The target is isopentenyl-diphosphate Delta-isomerase from Pseudomonas.

Target sequence: MEETLILVDENDNETGSAQKLLIHQQGLRHRAFSIFIFDGQGRLLLQQRALGKYHSQGLWTNTCCGHPRLGEQIHTAAQRRLFEEMGLTCPLTKVASLLYREQVSNDLIEHEFDHLFVGTSDTQPVANPEEALAWAWLPLSDIPGRIAAEPDKYTIWFRKIFDTYTLTGLRAWQKIALAAPSTSHLGEPTEFKKIGG

Starting nanobody, numbered sequentially along its chain: EVQLLESGGGEVQPGGSLRLSCAASGFTLSDYQMSWYRQAPGKQREWVSVINSEGRTRYAESVKGRFTISRDNAKNTLYLQMSSLRAEDTAVYYCVRLNQSPELSDDEDDHYWGQGTLVTVKP

Structure prediction before any mutation:
């Protein structure tokens, strides 16, 4: 399925659009988001990417990643994909942006202005098996050691995020997610009424 | 030893109903995300429905509104109630325990699959 993504400059100003495959073949910078869901016990929810993905198949990564549709607000897109992939609904707080460019296969490059969101959940995901093969809650403190021991099991961007922000940074994100009220700076979470279950 | 034993398959006319059962042993079924998959002759295996440890469910678009996944924790048994059956629902149906741990996820075969039960919808 050919999906059209939003092209951006290094400041996240929209510069155009292109088809998803072409973007990744040419390494064009595009808008994206990554979501990190924590529980109250210091664990991060990871997903294992489905084997039908065209790159990084079967690798473990953060809770959910995706791209906004044309004209879609980034926070709305993040909420939509969290539900579509993992069956979770919760308030999301933006904590950072990350500009990166990485080879993800022989022919494909991820070049993203990546909006990083955090949230909390004490409910279990109901993952869409077409998107995620599996999921697991892992203590944050275990993750750097697991990446170091078996880096090939984790996506390049998941490793880069831990390298960039470190365990200390992600613990700060967890505190932000746990302290966040239902009243986010993006307004009411009315999108919950539109998500089917 | 983990075992999944499907039953309840058979022949049915279009518009009919069947209830598939999956008796689980070697683990507590309600601790896991459980799923039904199906495979029609000559086609790839496809996902049908899933229920998580908390009882929340999802369905493939092709069966939404016609099939219901459920479980009986006391009997350690997963069910698929199928109604308004169509010819395209003809397939072998598999009960599946989905993997939930990175330590167990080295390969694509980390899920536990039952042997399957055949459902045939005939005109």
């Amino acid at each position: 399925m050919e999906e059209t993504l939003i092209l951006v400059d290094e400041n996240d100003n929209e510069t155009g659009s292109a088809q998803k495959l072409l973007i990744h073949q040419q390494g064009l910078r595009h808008r994206a988001f990554s979501i990190f869901i924590f529980d109250g016990q210091g664990r991060l929810l990871l997903q294992q990417r489905a084997l039908g993905k065209y790159h990084s198949q079967g690798l473990w990564t953060n809770t959910c990643c995706g791209h906004p549709r044309l004209g879609e607000q980034i926070h709305t897109a993040a909420q939509r994909r969290l539900f579509e992939e993992m069956g979770l609904t919760c308030p999301l707080t933006k904590v950072a942006s990350l500009l990166y460019r990485e080879q993800v296969s022989n022919d494909l490059i991820e070049h993203e202005f990546d909006h990083l969101f955090v949230g909390t959940s004490d409910t279990q995901p109901v993952a869409n098996p077409e998107e995620a093969l599996a999921w697991a809650w892992l203590p944050l403190s275990d993750i750097p050691g697991r990446i170091a021991a078996e880096p090939d099991k984790y996506t390049i961007w998941f490793r880069k995020i831990f390298d960039t922000y470190t365990l200390t940074g992600l613990r700060a994100w967890q505190k932000i997610a746990l302290a966040a009220p239902s009243t986010s700076h993006l307004g009411e979470p009315t999108e919950f009424k539109k998500i089917g279950g | 030893e983990v075992q999944l034993l499907e039953s309840g398959g058979g022949e049915v006319q279009p518009g009919g109903s069947l209830r598939l059962s999956c008796a689980a042993s070697g683990f507590t079924l309600s601790d896991y995300q459980m799923s039904w998959y199906r495979q029609a002759p000559g086609k790839q295996r496809e996902w049908v429905s899933v229920i998580n440890s908390e009882g929340r469910t999802r369905y493939a678009e092709s069966v939404k509104g016609r099939f219901t996944i459920s479980r009986d924790n006391a009997k350690n048994t997963l069910y698929l109630q199928m109604s308004s059956l169509r010819a395209e629902d003809t397939a072998v149906y598999y009960c599946v325990r989905l993997n939930q741990s990175p330590e167990l996820s080295d390969d694509e075969d980390d899920h536990y699959w039952g042997q399957g039960t055949l459902v045939t919808v005939k005109p």

All structures and outcomes here are computed predictions, not measurements, and real binding may differ.

## Mutant 1

What happens when the binder takes glutamine 33 to isoleucine and proline 102 to leucine? Predicted binding is reduced. In the starting design, our first baseline, Gln33 hydrogen-bonds to the backbone of target Ala127, while Pro102 rests against target Trp60, Ala136 and Leu138. Isoleucine's side chain cannot make that bond, but the mutant has no reliable placement, so the cause is uncertain.

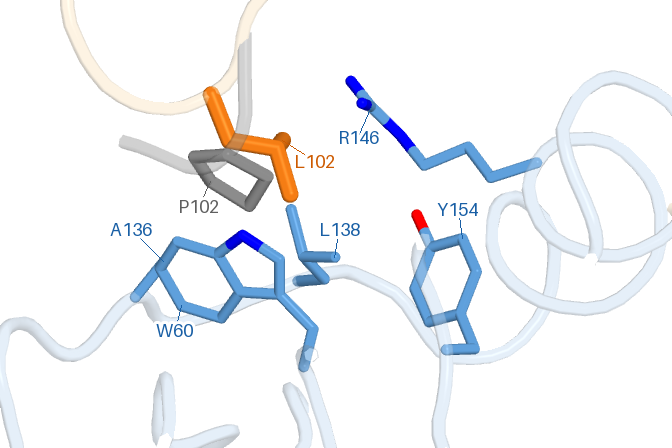
Proline 102 to leucine near target Trp60 and Leu138, with the old side chain gray, the new one orange and target residues blue. Here and below, any dashes link polar atoms that lie close in one sampled model; the text follows the consensus of the predictions, so the two can differ.

## Mutant 2

How do valine 50 to phenylalanine and glutamate 54 to asparagine fare in CDR2? They are predicted to diminish binding. Val50 only grazes target Val126 and Ala127, while Glu54 lies against target Thr123 and bonds to the Gln124 backbone. The mutant's pose is uncertain, so crowding by the ring and asparagine's shorter reach are only possible explanations.

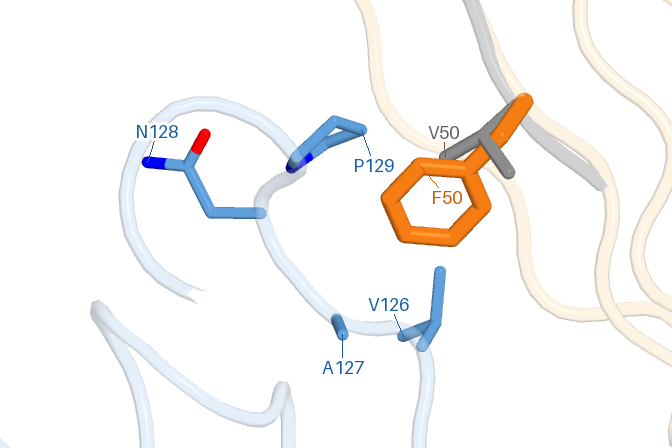
Valine 50 to phenylalanine, overlaid on the baseline pose beside target Val126 and Ala127.

## Mutant 3

What about arginine 58 to tyrosine with proline 102 to isoleucine? Predicted binding is reduced. Binder Arg58 hydrogen-bonds to the target backbone at Phe83, Glu84 and Val126, an arrangement tyrosine probably cannot reproduce. Pro102's packing is also at stake, and no dependable pose emerges to separate the effects.

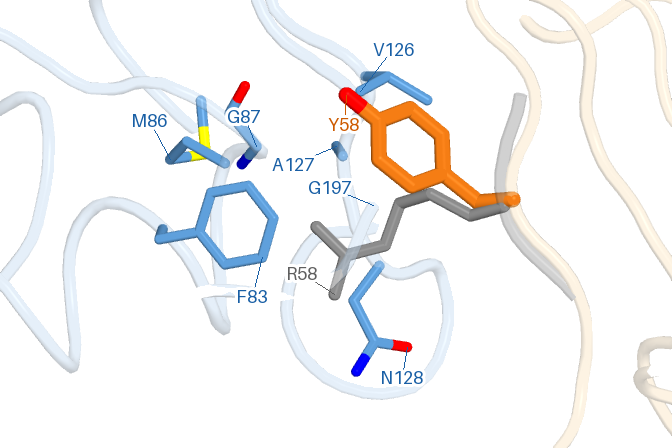
Arginine 58 to tyrosine, overlaid on the baseline pose near target Phe83 and Val126.

## Mutant 4

What follows from asparagine 52 to valine and glutamate 54 to leucine? The pair is predicted to diminish binding. Both original side chains bond to the backbone of target Gln124, and Asn52 also to that of Pro125. Hydrocarbon replacements cannot do this, which may be why the mutant cannot be placed with confidence.

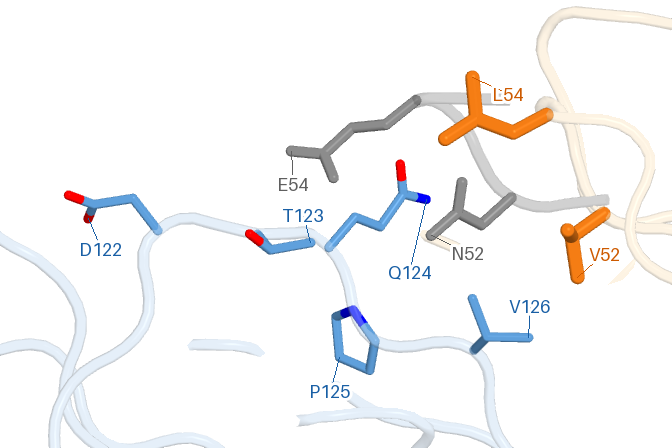
Asparagine 52 to valine and glutamate 54 to leucine beside target Gln124 and Pro125.

## Mutant 5

How does the binder respond to glutamine 33 to methionine and glutamine 100 to phenylalanine? Its predicted binding is reduced. Methionine gives up the amide that bonds to target Ala127. Phenylalanine might seem suited to target Trp135, which Gln100 touches, but the modelled complex is too uncertain to show any ring packing.

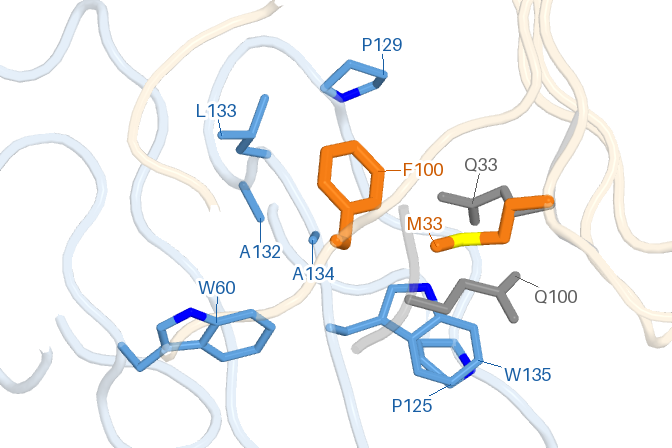
Glutamine 33 to methionine and glutamine 100 to phenylalanine, overlaid on the baseline pose near target Trp135.

## Mutant 6

What do leucine 104 to serine and aspartate 109 to proline do in CDR3? Predicted binding is improved, and this becomes the baseline. Neither original residue holds a lasting target contact. Ser104 now bonds through its backbone to target Lys153, while binder Gln100 loses its packing on target Trp135. Pro109 makes no consistent contact but may stiffen the loop.

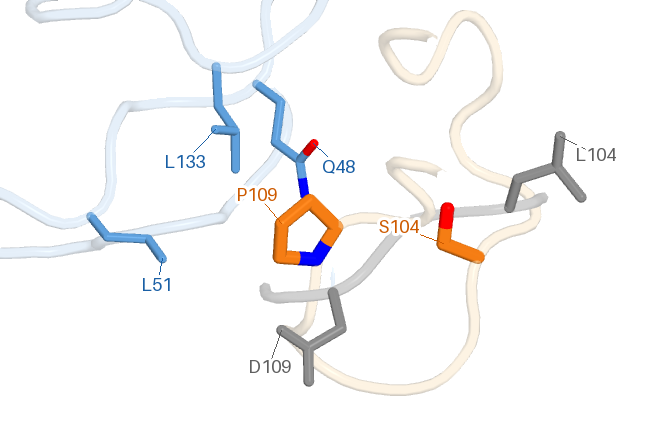
Leucine 104 to serine and aspartate 109 to proline, with target Leu51 and Leu133.

## Mutant 7

Where do proline 102 to methionine and serine 105 to aspartate lead? Predicted binding is reduced. Met102 keeps proline's contacts with target Trp60 and Leu138 and adds Leu46, Ala136 and Tyr154. Unlike the unengaged serine, Asp105 forms a salt bridge with target Lys153, but it also nears target Glu150. That repulsion, or binder His111 leaving target Leu133, may outweigh the gains.

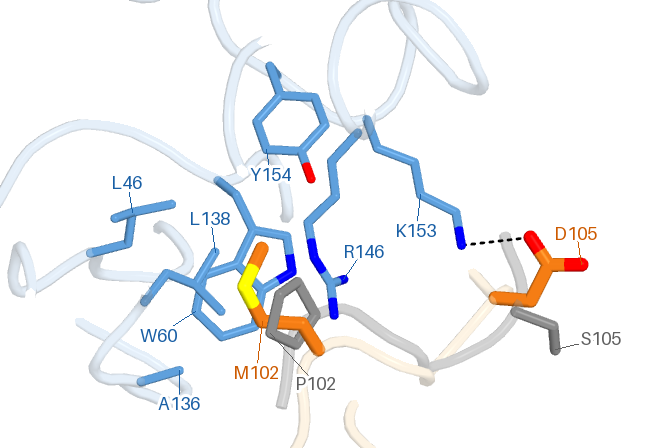
Proline 102 to methionine and serine 105 to aspartate near target Trp60 and Lys153.

## Mutant 8

And proline 102 to leucine with serine 105 to proline? Predicted binding is greatly improved, and both mutations join the baseline. The pose shifts, and Pro105 takes over Pro102's packing on target Trp60 and Leu138 while its backbone bonds to Lys153. Leu102 touches target Trp60 and Ala134 and pairs backbone to backbone with Trp135. Binder Gln100 gains bonds to the backbone of target Ala132 and Leu133.

Leucine has the backbone NH that proline lacks, which may permit the pairing. Yet Leu102 also appears in mutant 1, so any benefit seems to depend on the accompanying residues.

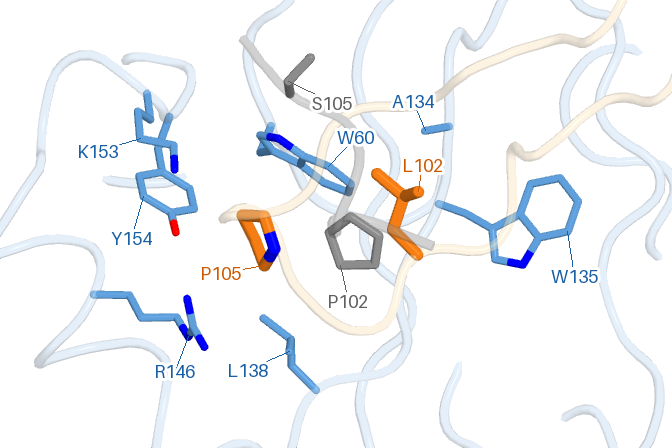
Proline 102 to leucine and serine 105 to proline near target Trp60, Trp135 and Leu138, with the previous binder overlaid on the new pose.

## Mutant 9

What comes of threonine 57 to tyrosine and aspartate 106 to serine? Predicted binding is essentially unchanged, so the baseline stays. Either residue at 57 only skims the target. Ser106 gives up salt bridges to target Arg146 and Lys153, but relief from nearby Glu150 and renewed contacts by binder Gln33 and Glu54 may compensate.

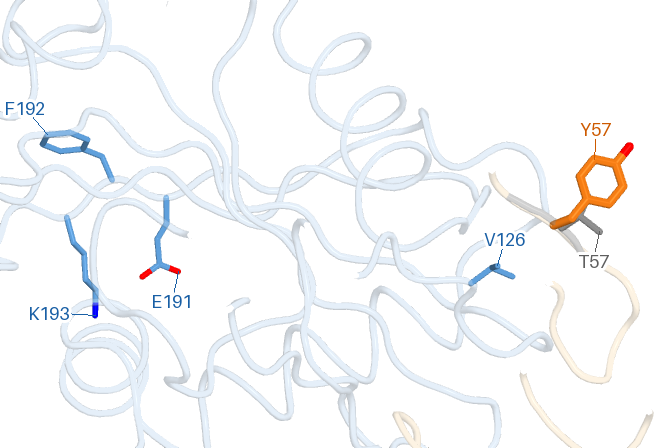
Threonine 57 to tyrosine near target Val126, Glu191 and Phe192.

## Mutant 10

How do proline 109 to aspartate and aspartate 110 to tyrosine compare with the baseline? They are predicted to diminish binding sharply. Pro109 by now rests on target Leu133, and that contact passes to Tyr110, at a previously idle position. The pose shifts, and binder Gln100 loses its bonds to target Ala132 and Leu133, suggesting that proline helps shape the loop.

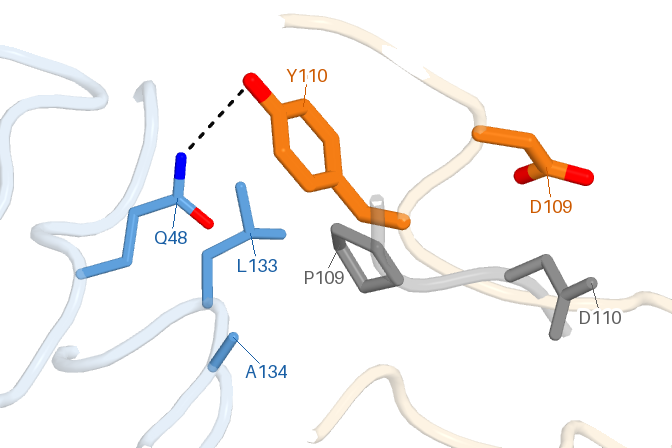
Proline 109 to aspartate and aspartate 110 to tyrosine beside target Leu133.

## Mutant 11

What is the effect of arginine 56 to lysine with leucine 102 to phenylalanine? Predicted binding is greatly reduced, and no trustworthy pose remains. Arg56 bonds to the target backbone at Gly87 and Gln124, a span that lysine may not cover despite its matching charge. Phenylalanine may also be too bulky for leucine's place beside target Trp60.

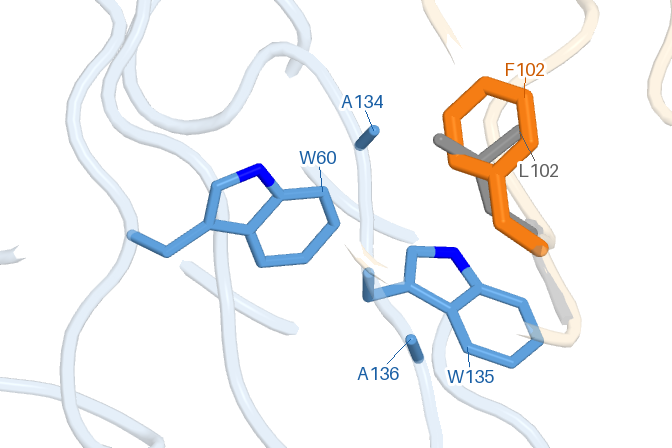
Leucine 102 to phenylalanine near target Trp60 and Ala134.

## Mutant 12

What if we change asparagine 52 to methionine and glycine 55 to phenylalanine? Predicted binding is strongly reduced. Position 52 still touches target Val126 and position 55 stays unengaged, so local contacts explain little. Losing glycine may strain the CDR2 turn. Farther away, binder Gln100 loses its bond to target Leu133 and its packing on Trp135.

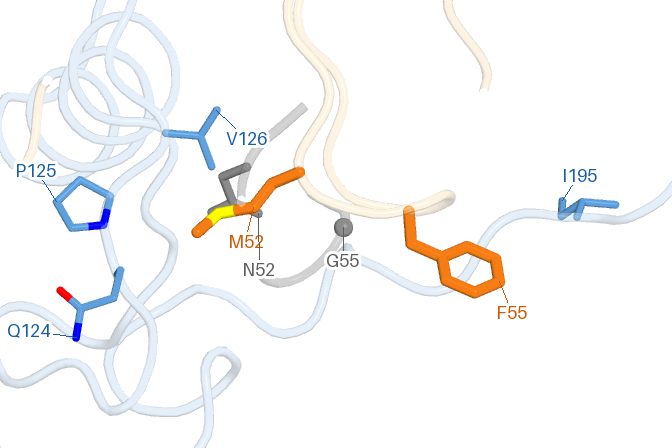
Asparagine 52 to methionine and glycine 55 to phenylalanine near target Pro125 and Val126.

## Mutant 13

How do arginine 58 to isoleucine and proline 105 to tyrosine play out? The result is a large reduction in predicted binding. Ile58 touches target Val126 and Asn128 but lacks arginine's backbone bonds and its salt bridge to Glu191. Tyr105 leans on target Lys153 and abandons proline's place on Trp60 and Leu138, plausibly a costly loss of hydrophobic packing.

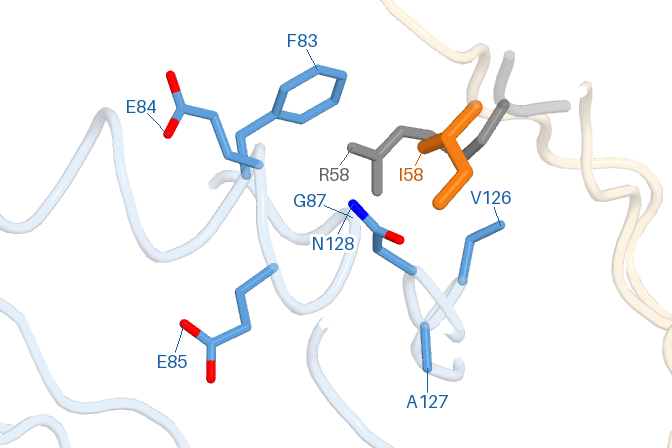
Arginine 58 to isoleucine beside target Val126 and Asn128.

## Mutant 14

What do glycine 55 to tyrosine and arginine 56 to threonine bring? They are predicted to diminish binding. Tyr55, like glycine, finds no regular partner. Thr56 keeps the contact with target Val126 but loses the bonds to Gly87 and Gln124, probably because it is too short.

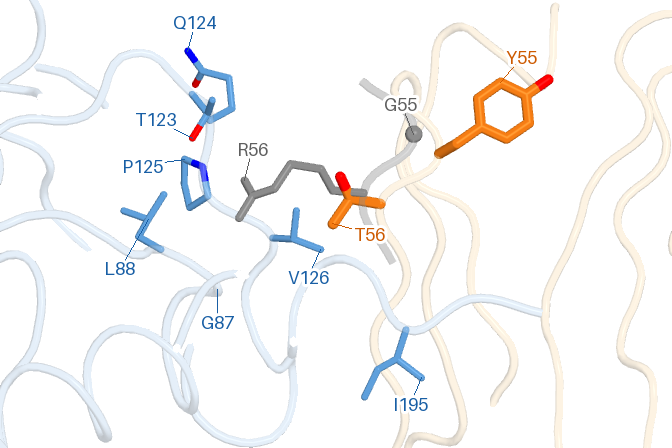
Glycine 55 to tyrosine and arginine 56 to threonine near target Gly87, Gln124 and Val126.

## Mutant 15

What happens with arginine 58 to leucine and histidine 111 to tyrosine? The pair is predicted to boost binding and enters the baseline. Leu58 trades arginine's polar bonds for packing against target Phe83, Val126 and Asn128. Tyr111 reaches target Leu133, which His111 no longer holds. Arg58 is therefore replaceable, so mutants 3 and 13 may suffer from side-chain shape or from their accompanying mutations.

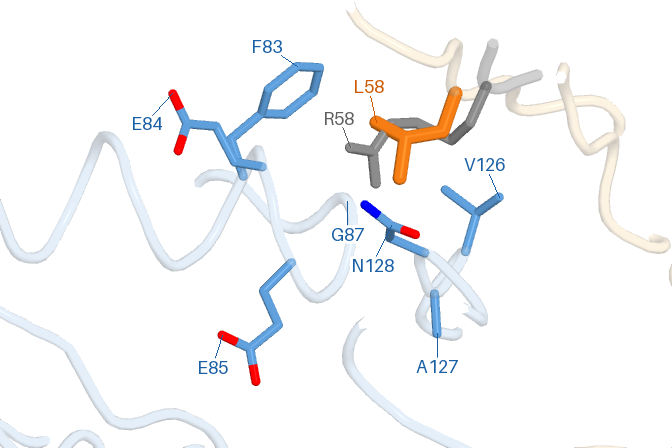
Arginine 58 to leucine beside target Phe83, Val126 and Asn128.

## What the predictions favor

The best design combines mutants 6, 8 and 15, carrying Leu58, Leu102, Ser104, Pro105, Pro109 and Tyr111. Its predicted binding is greatly improved over the start, and its interface is modelled with confidence.

Final sequence: EVQLLESGGGEVQPGGSLRLSCAASGFTLSDYQMSWYRQAPGKQREWVSVINSEGRTLYAESVKGRFTISRDNAKNTLYLQMSSLRAEDTAVYYCVRLNQSLESPDDEPDYYWGQGTLVTVKP

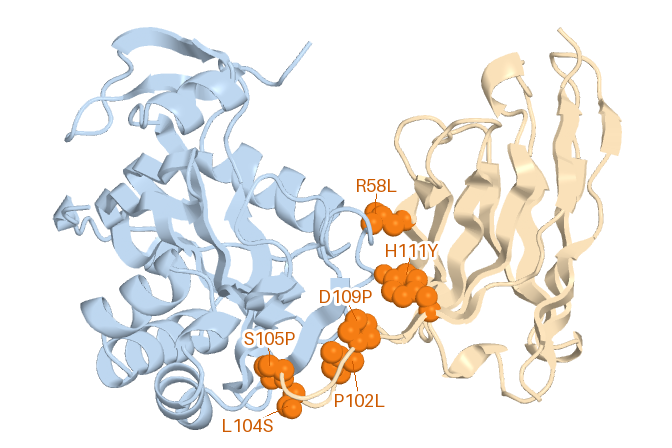
The whole final complex, with the target pale blue, the binder pale orange and the mutated side chains as orange spheres.

Because the mutations come in pairs, individual roles are inferred. In CDR2, the predictions favor polar Asn52, Glu54 and Arg56 for bonding to the target backbone at Gly87, Gln124 and Pro125, with hydrophobic Leu58 against target Phe83 and Val126.

In CDR3, they favor Gln100 bonding along the target strand around Leu133, nonpolar Leu102 and Pro105 covering target Trp60, and the rings of Pro109 and Tyr111 on target Leu133. The salt bridges of binder Asp106 appear dispensable.

The predictions argue against stripping hydrogen-bonding groups from binder positions 52 and 54, shortening Arg56, making Gln33 hydrophobic, or placing aromatic bulk at 55, 102 or 105.